# Editing a nanobody against a bacterial MerR-type helix-turn-helix protein

The target was a bacterial HTH MerR-type domain-containing protein, or possibly one domain of it: MHESNSKLYYSIKEVSELTKLKPYVLRYWESEFPSLKPSKNRAGNRTYKQNDISVIFNIKKLLYDKKFTIKGAIEELKNASHEHSRVREVEERDKSVLHEVRNELNNILNELNRH

The binder was a nanobody (VHH) with this starting sequence: QVQLQESGGGLVQAGSSLRLACAATGSTSDLKVMGWYRQAPGKQRGMVAIILKNGIIDYADSVKGRFTISRDNAKNTVYLQMNSLKPEDTATYYCHASKNVLDPEYRPGDNYWGQGTQVTVSS

A model of the two together, with the target as the first chain:
């Protein structure tokens, strides 16, 4: 959970700490997700705004919690952009039941998977 | 199935260089990440360097400027050039490969590890 934010801009290190994602993951997602385009300062370092952080959390939910492929997550974000939240809400409800069962098994049982 | 074989470890004096190699064999076409982790006695395994199929590279802060990771895509081999070695670099170095760009702790079944090669740096 991210805290109350008074900052306008975050470094990649700060975003990594906030999202618990390694910096290389954040850079990879930038190359793969059109919706994630943080600015760069004059030194060439990435600067993230609150909206960028919200997009990162959404991507994390799609890939880690809902087990989307990257391609599937890109399409999901495009569909949300075109059809607003209604399509996303329907998919969320339909997948929520299956996701909850899978997450429960993953978090308790599959965490003991040696691979 | 993917098998990883490390080589190039050894005992060296501080300030010396070593080059580690890791050859990947088996079902390697889907590998998206290769890299190196290390573990010293009594410590947790930590990332040293990674290289993604698309060319993204990352290093642990403690090795930046001294270590260089590279990849030979034709041989499915990743290299770690280790310069200016310090006693603190003493550890077992493990090759790592993955079919996804996620933290290994989130999906452990998608990760492959070598058996490790010992690097010992004497003062």
């Amino acid at each position: 959970m991210h805290e109350s934010n008074s900052k306008l801009y975050y470094s990649i290190k700060e975003v990594s700490e906030l999202t618990k994602l390694k910096p290389y993951v954040l850079r990879y997602w930038e190359s793969e997700f059109p919706s994630l385009k943080p600015s760069k300062n004059r030194a060439g370092n990435r600067t993230y705004k609150q909206n960028d952080i919200s997009v990162i959390f959404n991507i994390k939910k799609l890939l880690y919690d809902k087990k989307f492929t990257i391609k599937g997550a890109i399409e999901e974000l495009k569909n949300a952009s075109h059809e607003h939240s209604r399509v996303r809400e329907v998919e969320e409800r339909d997948k929520s039941v299956l996701h909850e069962v899978r997450n429960e098994l993953n978090n308790i049982l599959n965490e003991l998977n040696r691979h | 199935q993917v098998q990883l074989q490390e080589s190039g470890g050894g005992l060296v004096q501080a300030g010396s260089s070593l080059r580690l190699a890791c050859a990947a064999t088996g079902s390697t076409s889907d590998l998206k990440v290769m890299g190196w982790y290390r573990q010293a006695p009594g410590k947790q395994r930590g990332m040293v360097a990674i290289i993604l199929k698309n060319g993204i590279i990352d290093y642990a802060d403690s090795v930046k400027g001294r270590f260089t990771i590279s990849r030979d895509n034709a041989k499915n081999t990743v290299y770690l050039q280790m310069n200016s070695l310090k006693p603190e670099d003493t550890a077992t170095y493990y090759c790592h490969a993955s079919k996804n760009v996620l933290d290994p702790e989130y999906r452990p079944g998608d990760n492959y590890w070598g058996q490790g090669t010992q690097v010992t740096v004497s003062s």

Numbering runs sequentially along each chain, with no antibody scheme applied. All structures and binding changes described here were predicted by computer, and none was measured at the bench.

The site was mostly helical and presented three target tyrosines, Tyr24, Tyr28 and Tyr64, among basic residues such as Lys22 and Arg27. In the starting model, the binder's CDR2 lay against Tyr24, Arg27 and Tyr28 and formed hydrogen bonds to Arg27 and Ser31. From CDR3, Val101 also touched target Tyr24 and Tyr28, Leu102 and Tyr106 met target Tyr64, and Asp103 paired with target Lys22. Each variant was made from the working design, meaning the best so far, and compared with it.

## Tyrosine in place of Ile50

Tyrosine at this CDR2 position was predicted to diminish binding. Ile50 had rested against target Tyr24, and the variant could not be placed reliably on the target. A bulky ring may have crowded that spot, but there were no dependable new contacts to confirm it.

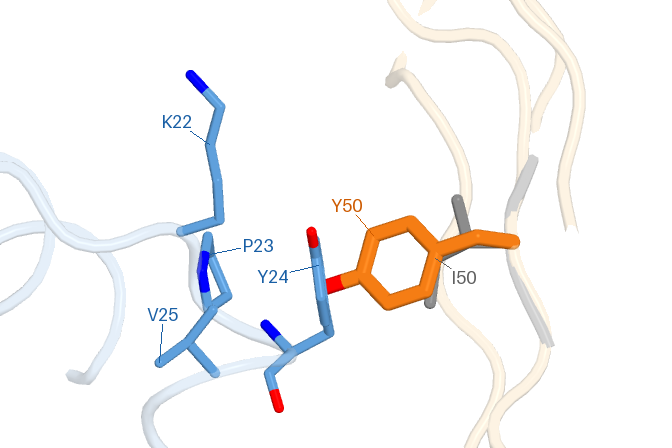
Tyrosine (orange) in place of Ile50 (gray), laid onto the earlier design's pose, with target Lys22, Pro23, Tyr24 and Val25 in blue. Throughout, dashed lines are the polar contacts of just the one model drawn; a bond that most other predictions lack is treated as absent in the text.

## Valine in place of Ile50

With valine at the same position, predicted affinity rose, and the variant became the working design. Val50 kept the contact with target Tyr24 despite being one carbon smaller, and the binder's framework residue Met47 now reached that ring too. Trimming the side chain probably let Tyr24 settle more closely against the nanobody.

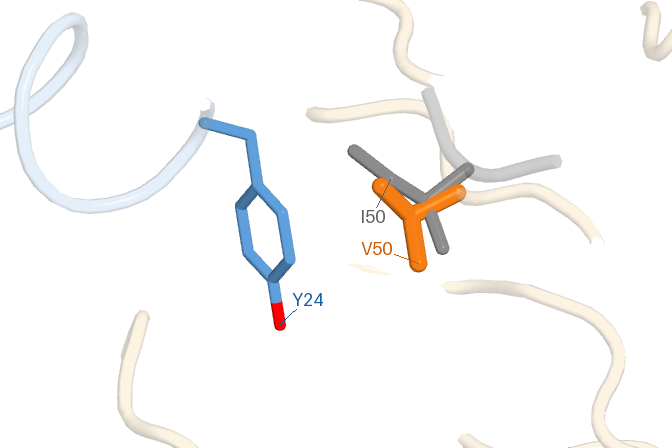
Valine in place of Ile50, beside target Tyr24.

## Alanine in place of Val101

Shortening Val101 of CDR3 to alanine gave a variant that ranked lower. Valine had touched target Tyr24, Val25 and Tyr28, whereas alanine reached only Tyr28. Binder Leu102 picked up target Trp29 and Leu63, but this apparently did not make up for the lost hydrophobic packing.

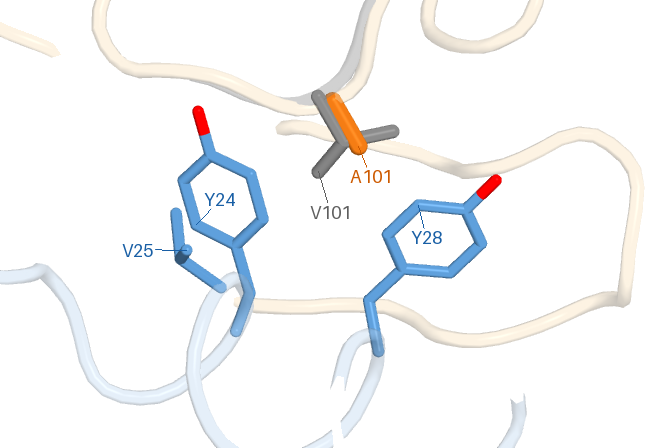
Alanine in place of Val101, with target Tyr24, Val25 and Tyr28.

## Glutamate in place of Arg107

Reversing the charge at this CDR3 position left predicted affinity about the same, so arginine stayed. It had only grazed target Leu63, Lys67 and Phe68, and glutamate found no lasting partner. Such a loosely engaged side chain presumably had little to lose.

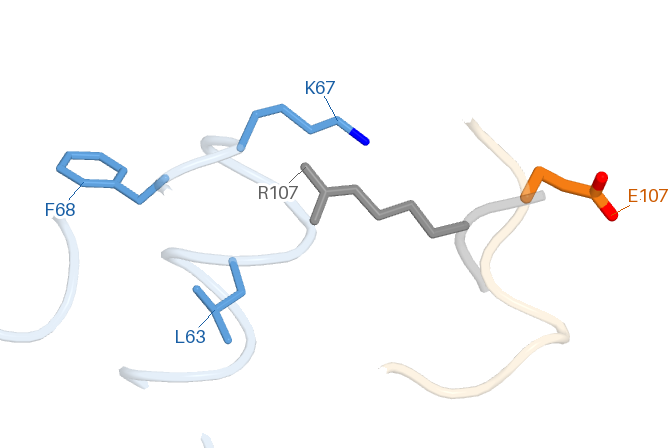
Glutamate in place of Arg107, near target Leu63, Lys67 and Phe68.

## Glutamate in place of Ile56

Glutamate at position 56 in CDR2 was expected to reduce affinity. Isoleucine had spanned target Tyr24, Arg27 and Tyr28. Glutamate formed a salt bridge with Arg27 but left both tyrosines, and the backbone of binder Ile57 lost its hydrogen bond to Arg27.

An exposed charge pair competes with water, and here it seems to have been a poor trade for nonpolar packing. New contacts from binder Leu102 to target Leu63, and from binder Arg107 to the backbone of target Phe68, did not rescue the variant.

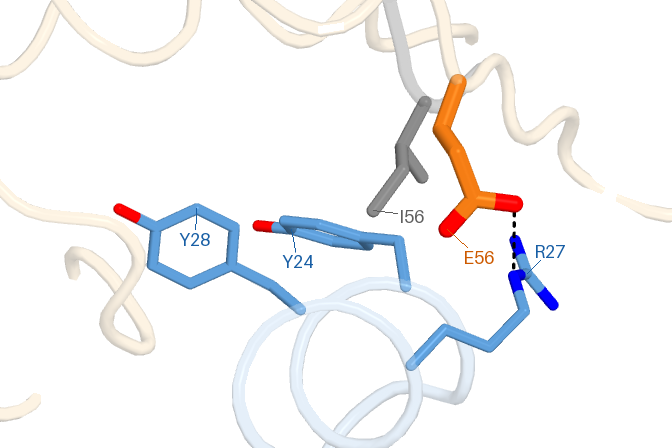
Glutamate in place of Ile56, with target Tyr24, Arg27 and Tyr28.

## Glutamine in place of Asp103

Glutamine at this CDR3 position was predicted to boost binding and was carried forward alongside Val50. In the working design, Asp103 had only brushed target Lys22 and Tyr64. Gln103 made hydrogen bonds to the backbone of target Lys20 and Lys22 and lay against Leu21, Lys22 and Val25, while its own backbone bonded to Tyr64. Nearby, binder Tyr106 gained a hydrogen bond to the target's Lys20 backbone and a contact with Leu21, and binder Arg107 met target Tyr64.

Glutamine is longer than aspartate and can donate hydrogen bonds as well as accept them. That probably suited the exposed backbone of this target loop better than a negative charge did, despite the lysines there.

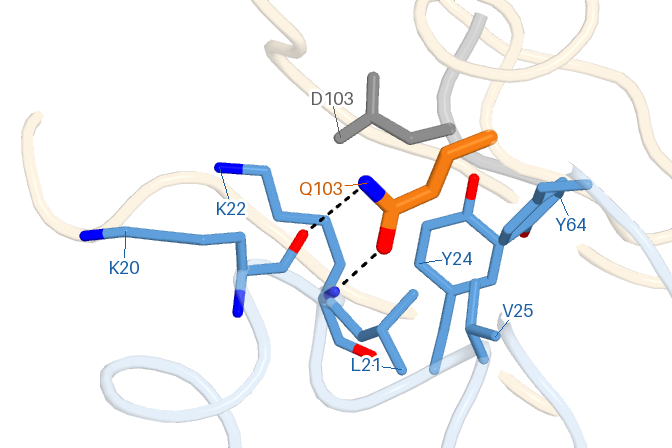
Glutamine in place of Asp103, with target Lys20, Leu21, Lys22, Val25 and Tyr64.

## Lysine in place of Val33

A lysine at this CDR1 position ranked about level with the working design and was not kept. Valine had made no consistent contact, while lysine lay along target Tyr24 and formed a hydrogen bond to it. Meanwhile binder Tyr106 lost target Leu21 and binder Arg107 lost target Tyr64. The new interaction brought no evident net benefit.

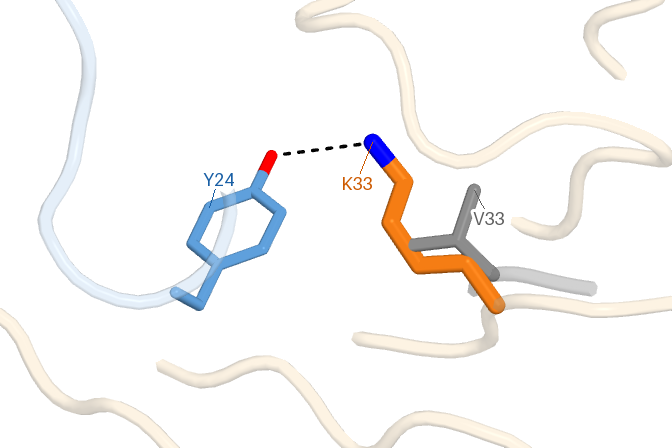
Lysine in place of Val33, beside target Tyr24.

## Leucine in place of Ile56

Predicted affinity fell when leucine replaced Ile56. In this working design isoleucine touched target Tyr24 and Arg27, and leucine held only Arg27. The two side chains have the same size and similar hydrophobicity, so the position of the branch appeared to matter.

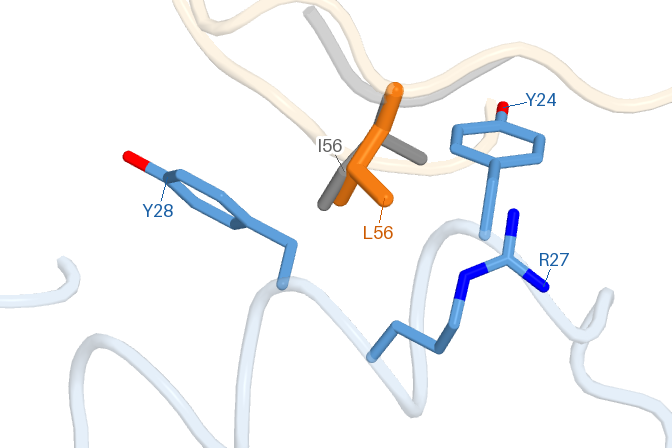
Leucine in place of Ile56, with target Tyr24, Arg27 and Tyr28.

## Glutamate in place of Arg107, with Gln103 present

Glutamate at position 107 again made no appreciable difference to predicted binding. By now arginine was more engaged, bonding to the backbone of target Leu63 and leaning on Tyr64 and Lys67. Glutamate exchanged these for a salt bridge with Lys67, while binder Met47 lost target Lys22 and binder Tyr106 lost target Leu21. The two arrangements seemed equally acceptable, and arginine remained.

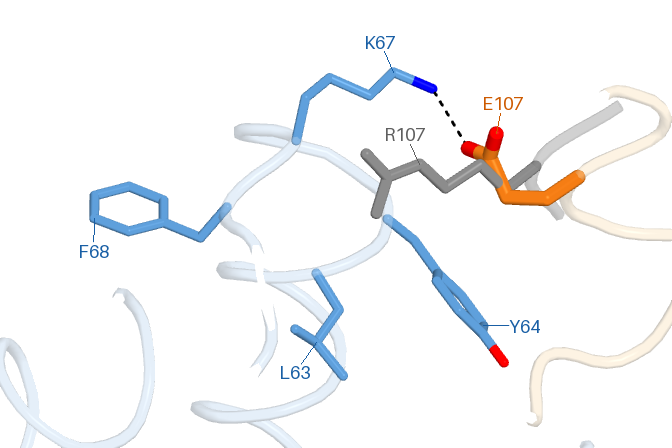
Glutamate in place of Arg107, with target Leu63, Tyr64, Lys67 and Phe68.

## Lysine in place of Arg107

Keeping the positive charge with lysine also left the ranking essentially unchanged. Lysine held none of arginine's contacts with target Leu63, Tyr64 and Lys67, and binder Tyr106 again slipped off target Leu21. Arginine stayed, although its contacts apparently contributed little.

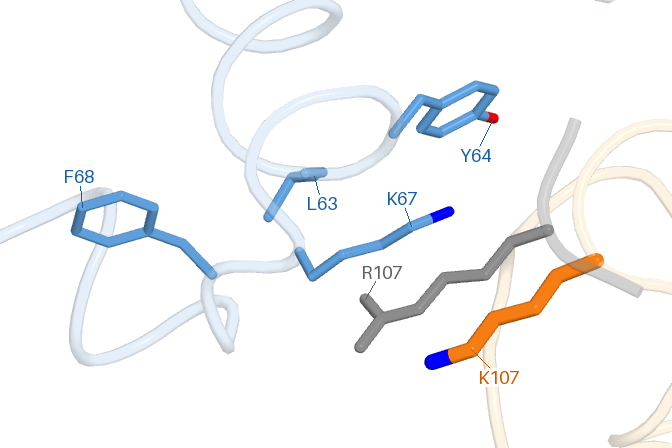
Lysine in place of Arg107, with target Leu63, Tyr64, Lys67 and Phe68.

## Arginine in place of Ile56

The variant with arginine at position 56 was predicted to bind far worse. Isoleucine had sat against target Tyr24 and Arg27, and no trustworthy arrangement of the complex emerged for its replacement. Putting a long, positive side chain next to Arg27 plausibly added repulsion to a loss of nonpolar fit.

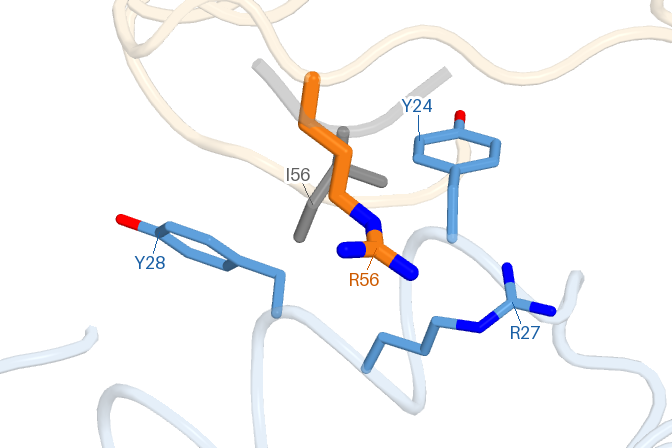
Arginine in place of Ile56, with target Tyr24, Arg27 and Tyr28.

## Asparagine in place of Asp58

Replacing this CDR2 aspartate with its neutral amide was predicted to diminish binding. Both residues lay against target Tyr24 and bonded to its backbone, and asparagine also touched Pro23, so the contacts did not explain the loss. One possibility is that the negative charge was useful near target Lys22 and Arg27.

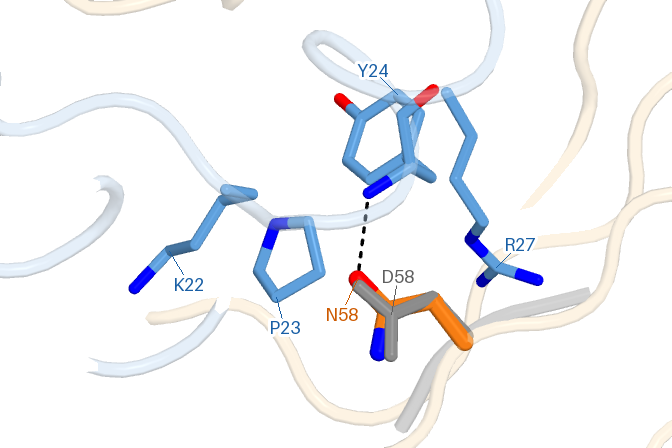
Asparagine in place of Asp58, with target Lys22, Pro23, Tyr24 and Arg27.

## Leucine in place of Ile57

Predicted affinity held steady with leucine at position 57 of CDR2, and the working design kept isoleucine. Either residue formed a hydrogen bond to target Arg27 through its backbone. That probably explains why a swap that was costly at position 56 was tolerated one residue along.

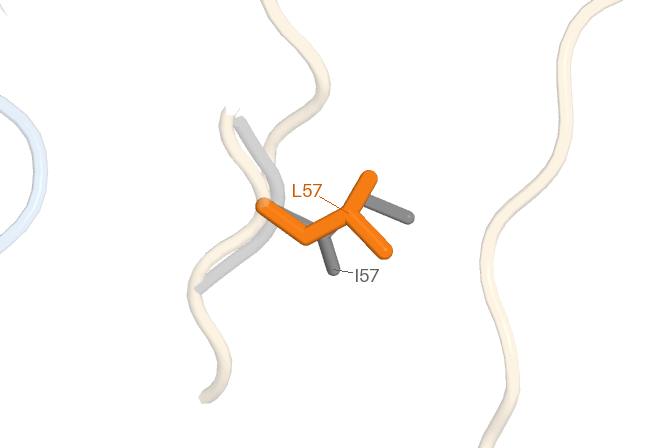
Leucine in place of Ile57, with no target residue near enough to be drawn.

## Tyrosine in place of Val101

With tyrosine at position 101, predicted affinity fell sharply. Valine had touched target Tyr24 and Tyr28, whereas the new ring kept Tyr28, left Tyr24 and reached Ile70. Elsewhere, the backbone of binder Gln103 lost its bond to target Tyr64, and binder Met47 and Tyr106 lost target Lys22 and Leu21, respectively. Since alanine had also let go of Tyr24, this position seemed to need a side chain of about valine's size to meet both rings.

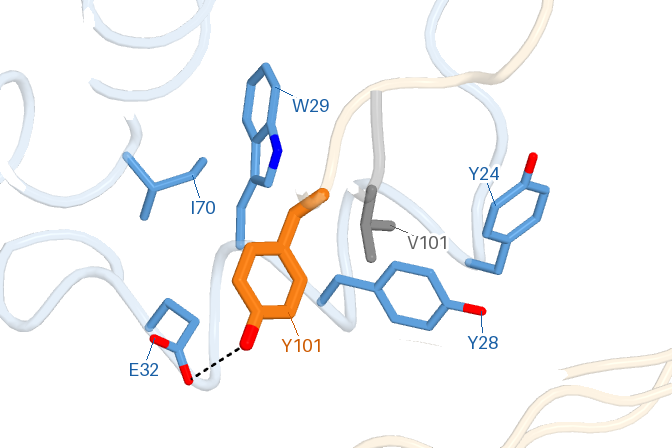
Tyrosine in place of Val101, with target Tyr24, Tyr28, Trp29, Glu32 and Ile70.

## Leucine in place of Tyr106

Leucine at this CDR3 position ranked about the same and was not adopted. Tyrosine had bonded to the backbone of target Lys20 and touched Leu21, Lys60 and Tyr64. Leucine retained only Tyr64, and binder Met47 lost target Lys22. Nonpolar contact with Tyr64 may have been all that position 106 needed to supply.

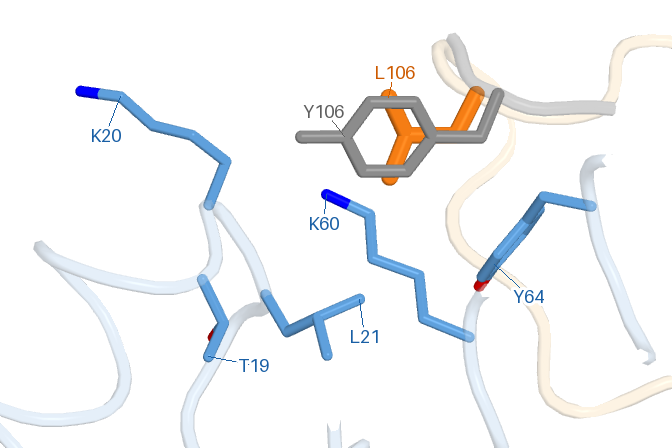
Leucine in place of Tyr106, with target Lys20, Leu21, Lys60 and Tyr64.

## Arginine in place of Leu102

Arginine at position 102 in CDR3 was expected to enhance affinity, and it joined Val50 and Gln103 in the working design. Leucine had touched target Leu63 and Tyr64, while arginine touched only Tyr64. The hydrogen bonds from binder Gln103 to target Tyr64 and from binder Arg107 to target Leu63 disappeared, as did the contact of binder Tyr106 with target Leu21.

These losses did not account for a gain. Perhaps arginine suited a partly exposed position, since it can lie against an aromatic ring while keeping its charge in water.

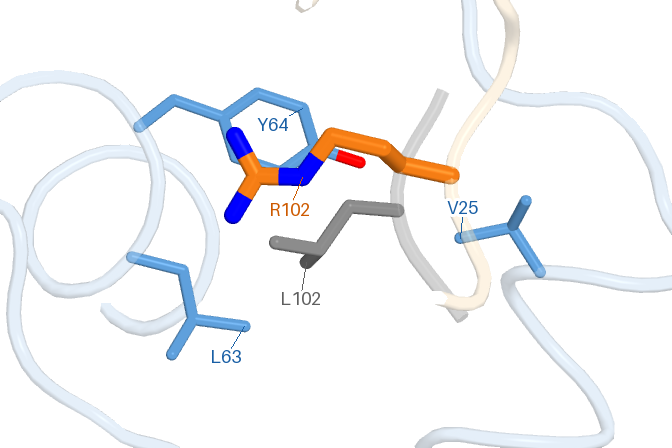
Arginine in place of Leu102, with target Val25, Leu63 and Tyr64.

## Valine in place of Ile56

Trimming Ile56 to valine gave a variant that ranked far lower. Isoleucine now touched target Tyr24, Arg27 and Tyr28, and valine kept the first two but fell short of Tyr28. The penalty was larger than this modest change would suggest. Taken with glutamate, leucine and arginine, it implied that the site favored isoleucine's particular combination of length, branching and hydrophobicity.

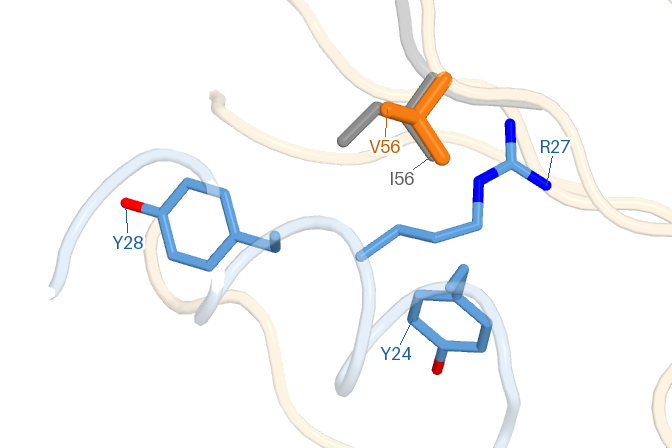
Valine in place of Ile56, with target Tyr24, Arg27 and Tyr28.

## Lysine in place of Val33, with Arg102 present

Lysine at position 33 once more left predicted binding about where it was, and valine stayed. Unlike valine, it again rested on target Tyr24 and formed a hydrogen bond to it, and binder Arg102 gained a bond to the backbone of target Leu63. Nothing was lost elsewhere this time, so the cost of ordering and desolvating a lysine may have offset its contacts.

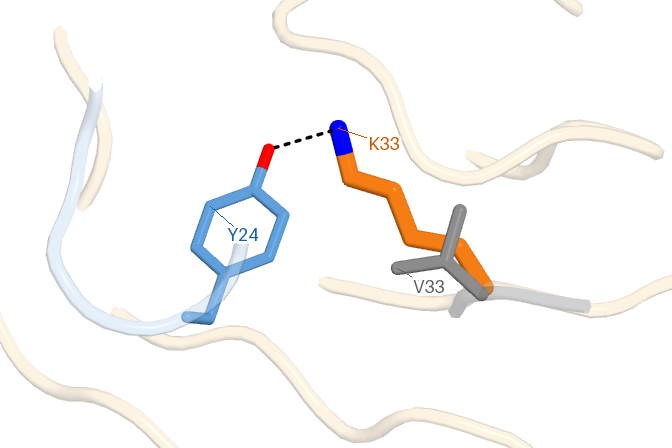
Lysine in place of Val33, next to target Tyr24.

## Tyrosine in place of Asp58

Tyrosine at position 58 was predicted to diminish binding greatly, and aspartate was retained. The ring lay against target Pro23 and Tyr24 but lacked aspartate's hydrogen bond to the Tyr24 backbone. In the binder's framework, Met47 lost target Tyr24 and Asp61 lost its salt bridge with target Lys13, while in CDR3 Arg107 came close to the like charge of target Lys67. Both replacements of Asp58 removed its charge, and tyrosine's bulk probably added to the damage by displacing the neighboring framework.

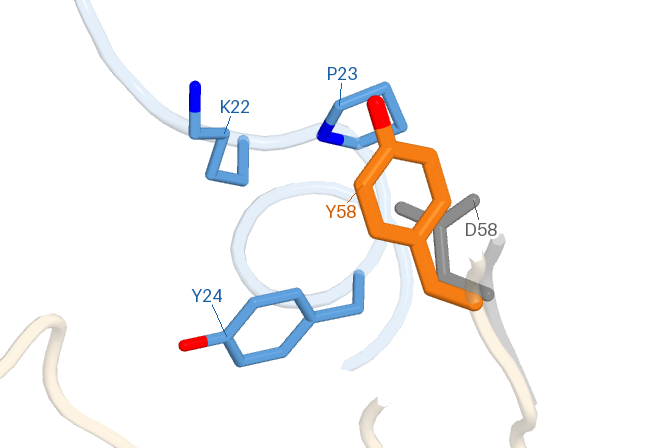
Tyrosine in place of Asp58, with target Lys22, Pro23 and Tyr24.

## The final design: Val50, Arg102 and Gln103

The best design carried valine in place of Ile50, arginine in place of Leu102 and glutamine in place of Asp103. It was predicted to bind far better than the starting nanobody, and its interface was modelled with confidence.

Its sequence was: QVQLQESGGGLVQAGSSLRLACAATGSTSDLKVMGWYRQAPGKQRGMVAVILKNGIIDYADSVKGRFTISRDNAKNTVYLQMNSLKPEDTATYYCHASKNVRQPEYRPGDNYWGQGTQVTVSS

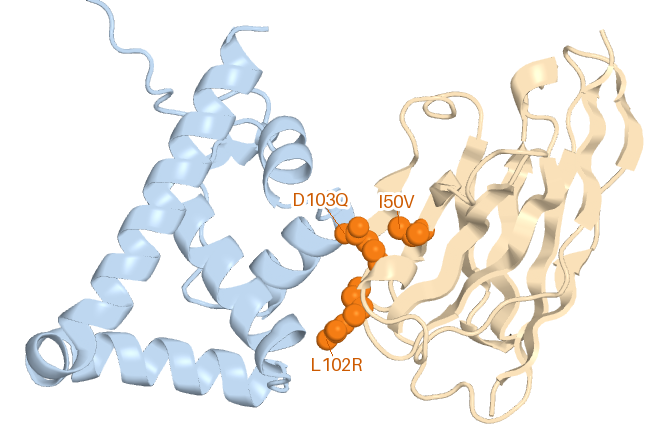
The whole final complex, with the target in pale blue, the binder in pale orange and the side chains of Val50, Arg102 and Gln103 as orange spheres.

## What this target wants from a binder

The predictions favored a closely fitted nonpolar surface around target Tyr24 and Tyr28, supplied by binder Met47, Val50, Leu52, Ile56 and Val101. Met47 and Leu52 were never varied, but the other positions were particular about shape, preferring valine at 50 and 101 and isoleucine at 56.

Around that core, the models favored polar groups that reached the target's backbone: binder Asp58 at target Tyr24, and binder Gln103 at the loop from Lys20 to Lys22. The backbone of binder residue 57 held target Arg27, and binder Asp61 paired with target Lys13. Beside target Tyr64, arginine was preferred to leucine at binder position 102, while either tyrosine or leucine served at 106. Binder positions 33, 57 and 107 tolerated the replacements tried.

The edits to avoid, by these predictions, were tyrosine at binder position 50, 58 or 101, shrinking Val101, removing the charge of Asp58, and giving Ile56 a charge or a different shape. An added salt bridge or hydrogen bond did not by itself raise predicted affinity, and preserving the fit around target Tyr24 and Tyr28 appeared to matter more.